# Fitting a minibinder to a Prochlorococcus methyltransferase domain protein

A lysine projects from a helix of the target, a methyltransferase domain-containing protein from Prochlorococcus, offering a positive charge on a long, flexible stem. A methionine lies one turn along the helix, and the edge of a β-sheet runs nearby. An 82-residue minibinder is modelled against this site. All structures and effects described here are computed, not measured, and real binding may differ.

Target sequence: MERIPEPELMKNKEQVISYDEADFSEGEVNLINQINYYLLRKNISLSEKDLIVDLGCGPGNISEKLAIKWPNTEVVGIDGSKEMIMRAEYKKETSGNKKKLKNLRYICSDIKDIKSTNFFLKKEISLLVSNSLIHHITHLEDFVNTIRCLSSNITVNFHKDLKRPLDEKSALELKLQCSNKYNEILTNDYYASLKASYSYKELKNFILENDLSSLEVFEDGDKYLILYGNV

Starting binder sequence: MEKELRDENGNLVFRVKVSEDGWIAIEYYHKGQDVYDLVISEGKAYLYYIDPENGGEVRMVKEEPASLEVIVRLLKEAIESS

The lysine is target K82, which forms salt bridges with binder E27, D34 and D37. Binder V39, Y46 and Y48 cover the helix around target M86, E89 and Y90. On the binder's sixth strand, G56 and V58 make backbone hydrogen bonds with target C108 and Y106, while binder E57 pairs with target R105.

Every mutation is in the binder. Each mutant is built from and compared with the working design, the best so far, and only a positive effect is carried forward.

## The sheet face and the strand edge

The first mutant combines A25N and R59K, and the predicted effect is positive. On strand 3, A25 has no stable contact, whereas the longer, polar asparagine just reaches target K82 and M86. On strand 6, lysine grazes target E89 as arginine does. These faint contacts do not reveal which mutation helps. Both enter the working design.

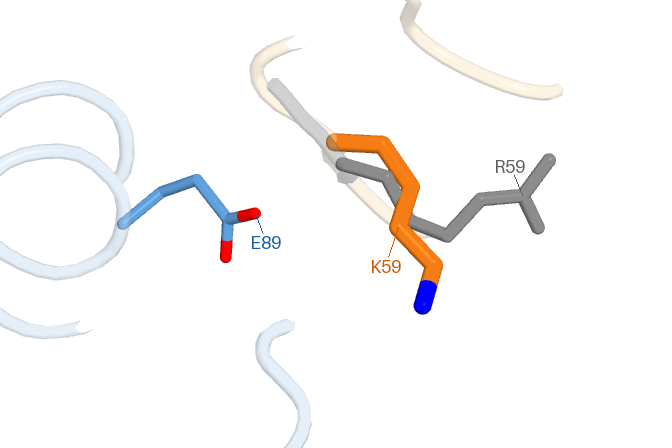
R59K beside target E89, with the old side chain in gray, the new one in orange and the target in blue. The close-ups each come from a single predicted structure, whose polar contacts are dashed; the text follows the consensus of the predictions, so the two can differ.

V39T with E57Y has a negative predicted effect. V39 on strand 4 rests against target M86, which the more polar threonine only brushes. At position 57, tyrosine hydrogen-bonds to target R105 and lies against it and target I107, but the salt bridge is gone. Either the thinner hydrophobic contact or the lost charge pair could be responsible.

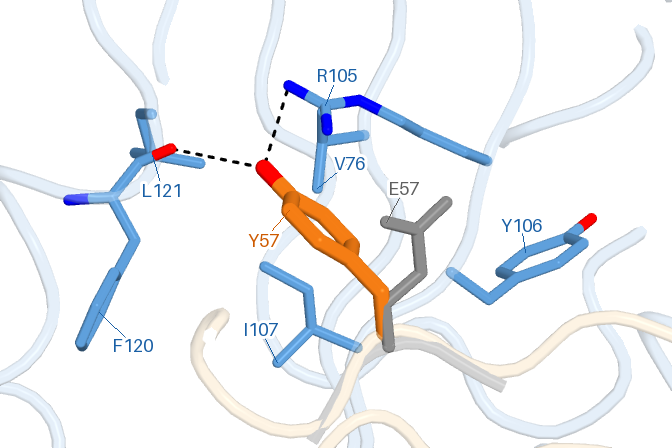
E57Y among target V76, R105, Y106, I107, F120 and L121.

For Y48K, the predicted effect is strongly negative. Y48 on strand 5 lays its ring against target M86 and E89, and with lysine there the binder cannot be placed reliably. A lysine might seem a natural partner for E89, but the position probably needs a broad, largely nonpolar surface to cover the methionine.

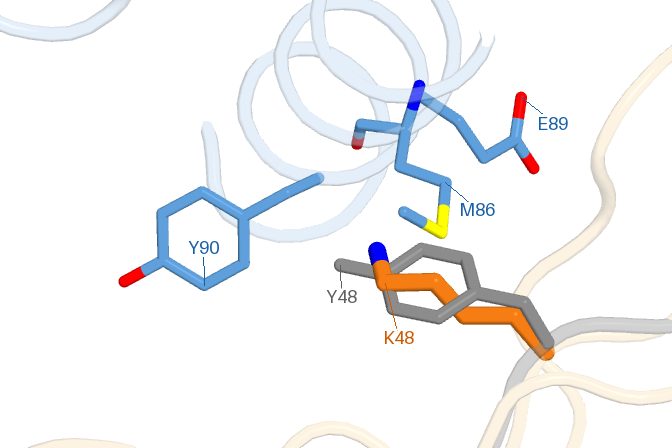
Y48K overlaid on the earlier design's pose, with target M86, E89 and Y90.

Together, D34N and Y48F are neutral in the prediction, and neither is kept. Phenylalanine preserves the packing against target M86 and E89, suggesting that the ring matters more than the hydroxyl. Loop residue 34 trades its salt bridge with target K82 for a hydrogen bond, and binder K17 no longer sits near that like charge. Small gains and losses may cancel here.

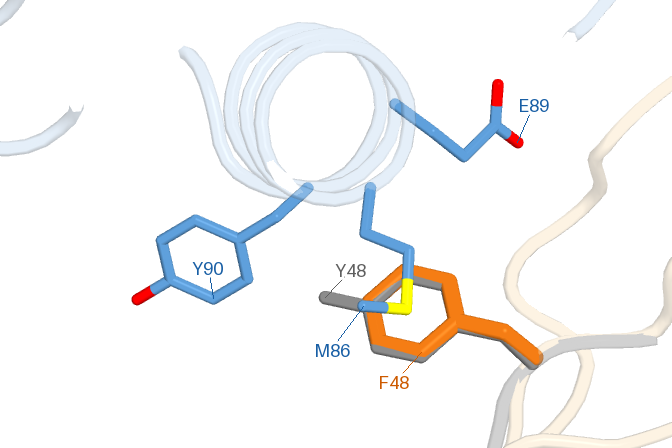
Y48F with target M86, E89 and Y90.

## Along the target helix

S19E gives a positive predicted effect and joins the working design. S19 on strand 2 has no lasting contact, and the glutamate lands near target E83, which alone should be repulsive. The benefit more likely comes from changes nearby: binder D21 gains a salt bridge with target R87, and binder W23 leaves target K13 to settle against target M86 and R87. A tryptophan ring is well suited to lying over methionine and arginine side chains.

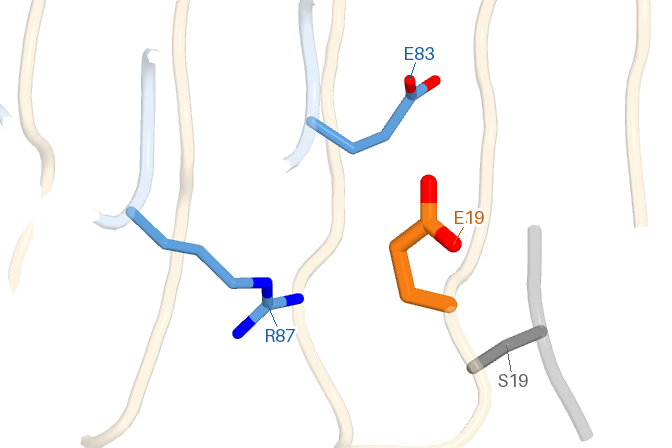
S19E with target E83 and R87.

The predicted effect of M60L is strongly negative. At this strand 6 position, both residues hydrogen-bond through the backbone to target E89 and lie against target Y90 and E93, so the contacts do not explain the loss. Possibly the flexible, unbranched methionine fits a surface that branched leucine cannot follow.

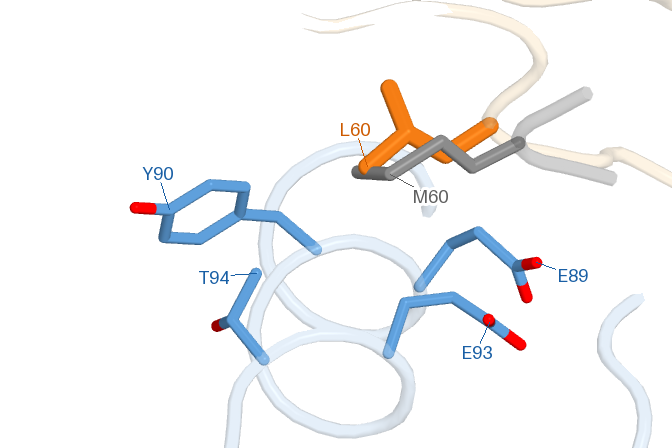
M60L with target E89, Y90, E93 and T94.

Pairing I50V with E53D comes out negative in the prediction. I50 on strand 5 leans on target K82, and the shorter valine loses that contact. Loop residue 53 has no stable partner in either form. Elsewhere, binder E27 comes near the like charge of target E83, and binder Y48 gains a hydrogen bond to the backbone of target M86. Uncovering the lysine's hydrocarbon stem is a plausible cost, though the two mutations are not tested separately.

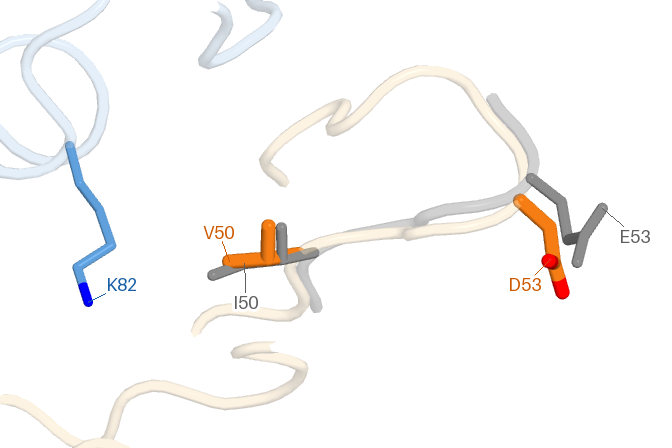
I50V and E53D with target K82.

## The paired strands

E57S on its own has a strongly negative predicted effect. Glutamate lies along target R105 and forms a salt bridge with it, while serine only skims target R105, Y106 and I107. Binder K17 also moves away from target K82, without rescuing the mutant. This single mutation suggests that the reach and charge of glutamate are valuable here.

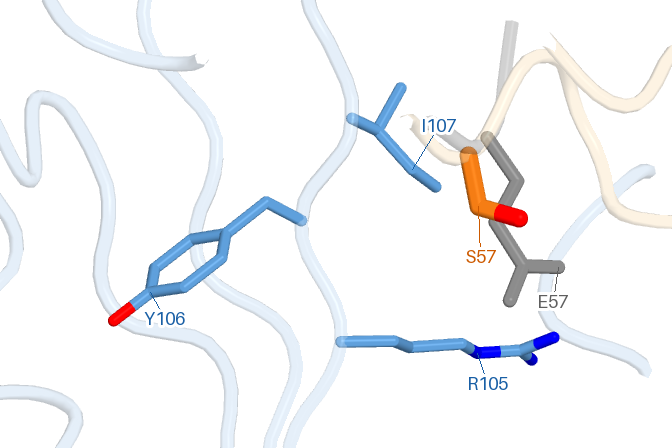
E57S with target R105, Y106 and I107.

For N25T with V58I, the predicted effect is also strongly negative. Threonine gives up the light contacts of N25 with target K82 and M86. Isoleucine keeps the backbone bond to target Y106 and extends its packing from target I85 to M86 and C108. Binder Y48 gains a hydrogen bond to the target M86 backbone, but binder W23 loses target Y90 and binder I50 loses target K82. Extra bulk at position 58 may shift the sheet, although N25T could equally contribute.

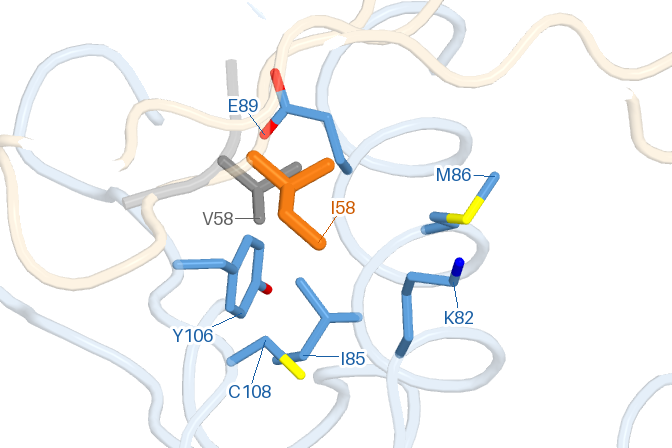
V58I among target K82, I85, M86, E89, Y106 and C108.

N54D and E57D together produce a large negative predicted effect. In the working design, loop residue N54 grazes target R105 and I107, and binder E57 holds its salt bridge with R105. The mutant has no dependable placement, so its contacts cannot be read. Aspartate keeps the charge of glutamate but is one carbon shorter, hinting that reach matters, though N54D may share the blame.

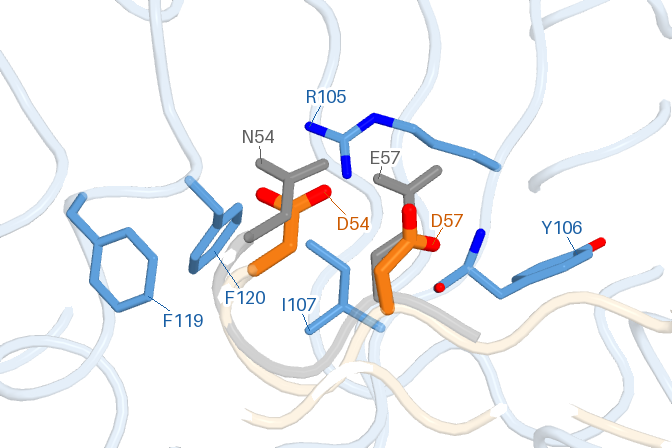
N54D and E57D with target R105, Y106, I107, F119 and F120.

## The lysine's neighbours and the binder loops

With D37N, the predicted effect is positive, and the mutation is kept. This strand 4 residue stays against target M86 and exchanges its salt bridge with target K82 for a hydrogen bond. Binder Y48 gains a hydrogen bond to the target M86 backbone, and binder K17 is no longer close to K82. Since binder E27 and D34 already offset the lysine's charge, a neutral amide may be easier to bury beside the methionine than another acid.

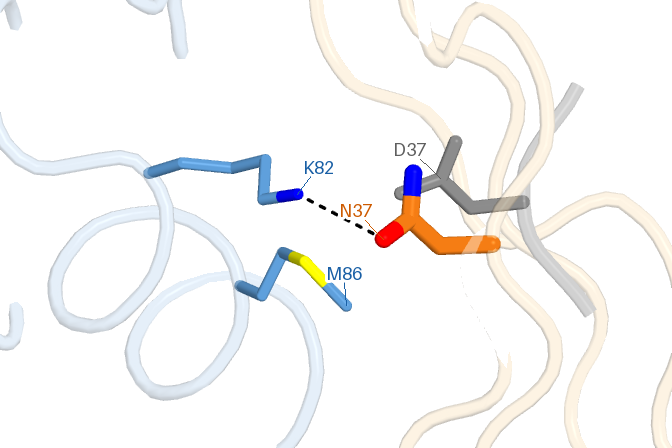
D37N with target K82 and M86.

E42Y has a negative predicted effect. Neither residue at this loop position makes a stable contact, so the cause appears indirect. Binder D21 loses its salt bridge with target R87, and binder W23 leaves target M86 and Y90 for target K13. This largely reverses the rearrangement seen with S19E, supporting the idea that W23 serves better on the helix carrying M86.

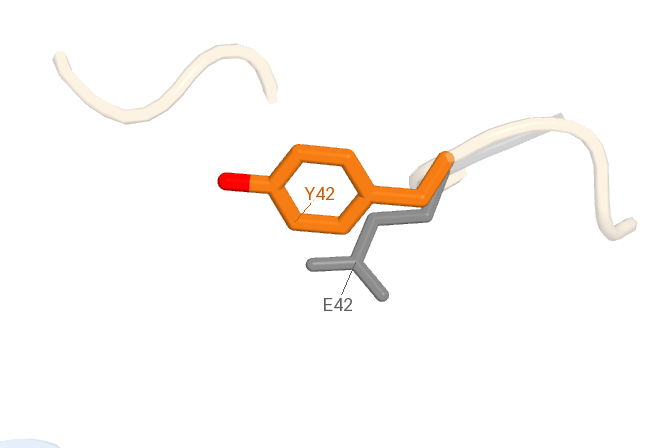
E42Y with the old binder overlaid on the new pose and no target residue near enough to draw.

Combining D21S and E57R is strongly negative in the prediction. The salt bridges to target R87 and R105 both vanish, and the binder adopts a different pose. There, binder S21 brushes target N43, while binder R57 pairs with target D220 near the like charge of target K160. Removing the acids that face these arginines, and making one of them positive, probably spoils the match to the original site.

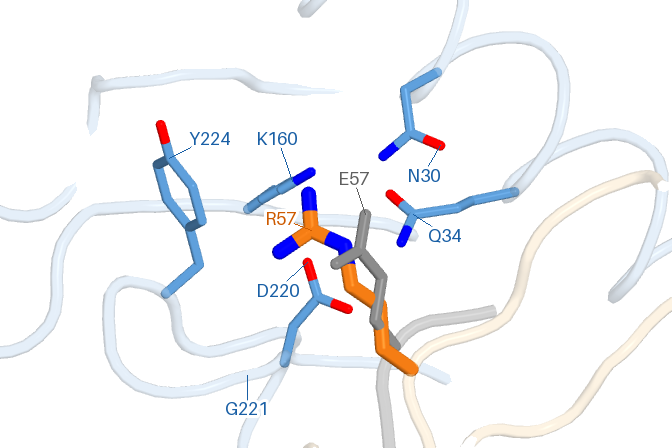
E57R with the old binder overlaid on the new pose, among target N30, Q34, K160, D220, G221 and Y224.

The predicted effect of N54M is neutral, so asparagine stays. N54 now grazes target F120, and methionine makes similarly glancing contacts with target R105, I107, F119 and K122. The longer hydrophobic side chain seems to find nowhere to settle.

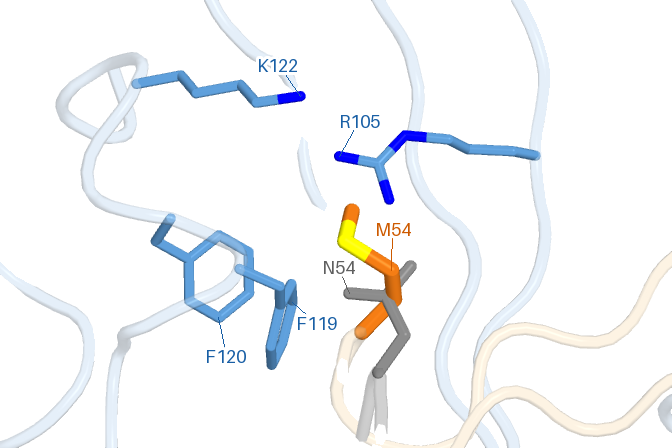
N54M with target R105, F119, F120 and K122.

## The sheet against the helix

D34E yields a negative predicted effect. Glutamate keeps the salt bridge with target K82 and adds packing against it. However, binder N37 loses its hydrogen bond to that lysine, binder I50 loses its contact with it, and binder K17 comes close to it again. The longer acid may pull K82 away from its other partners, which would fit the tolerance of the aspartate-sized asparagine in the earlier double mutant.

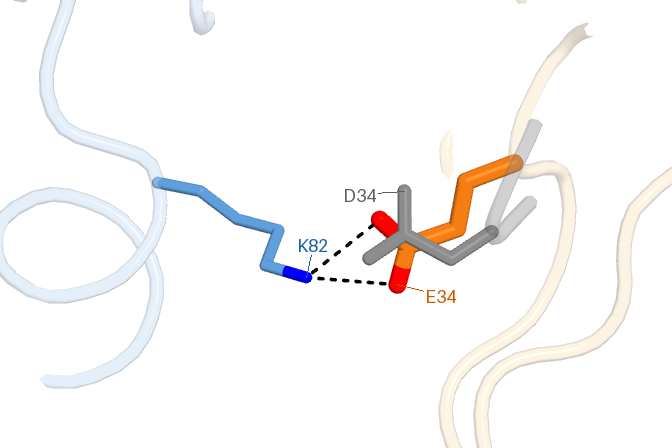
D34E with target K82.

For E27D, the prediction is negative as well. Both acids form a salt bridge from strand 3 to target K82, so the contacts leave the result unexplained. The shorter side chain may reach the lysine with poorer geometry.

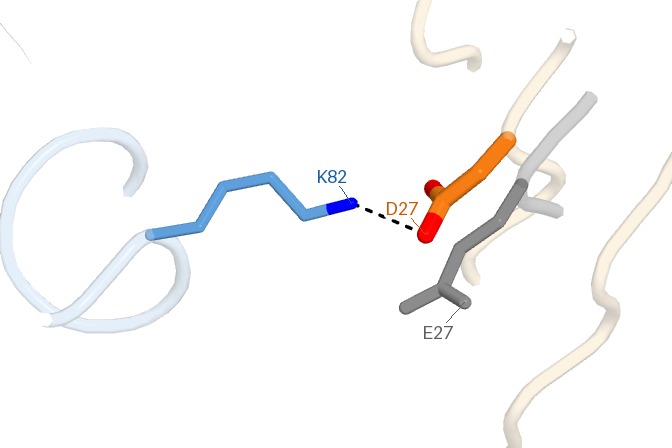
E27D with target K82.

S41H has a positive predicted effect and is carried forward. S41 on strand 4 scarcely reaches target Y90, whereas histidine sets its ring against the tyrosine. Charges around target E83 also rearrange: binder K17 gains a salt bridge with it, binder E19 moves away and binder E27 comes closer. The added packing and the new charge pair may both contribute.

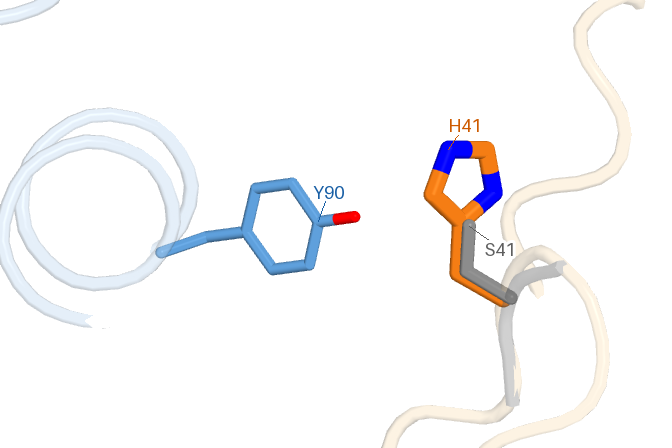
S41H with target Y90.

## The whole interface

The best design carries S19E, A25N, D37N, S41H and R59K. Their combined predicted effect relative to the start is strongly positive, and the interface is modelled with confidence.

Final binder sequence: MEKELRDENGNLVFRVKVEEDGWINIEYYHKGQDVYNLVIHEGKAYLYYIDPENGGEVKMVKEEPASLEVIVRLLKEAIESS

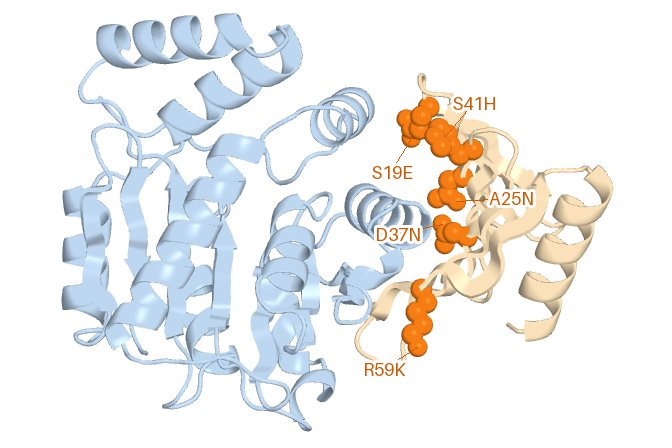
The final complex, with the target in pale blue, the binder in pale orange and the side chains that differ from the start as orange spheres.

Around target K82, the predictions favor a closely fitted set of binder residues: glutamate at 27, aspartate at 34, a neutral amide at 37 and probably isoleucine at 50. Over target M86, R87, E89 and Y90, they favor rings, supplied by binder W23, H41, Y46 and Y48, along with methionine at 60 and an acid at 21 facing R87. At the target's sheet edge, the favored designs pair backbones through binder G56 and V58, with a glutamate at 57 reaching target R105.

The predictions disfavor lysine at binder position 48, leucine at 60 and a change of acid length at 27 or 34. Every mutant that replaces E57 also fares worse. Extra bulk at 58 and a polar residue at 39 are suspect, though each appears only in a double mutant. On this modelled surface, side-chain length and shape matter alongside charge, and a new contact is best judged by what happens to its neighbours.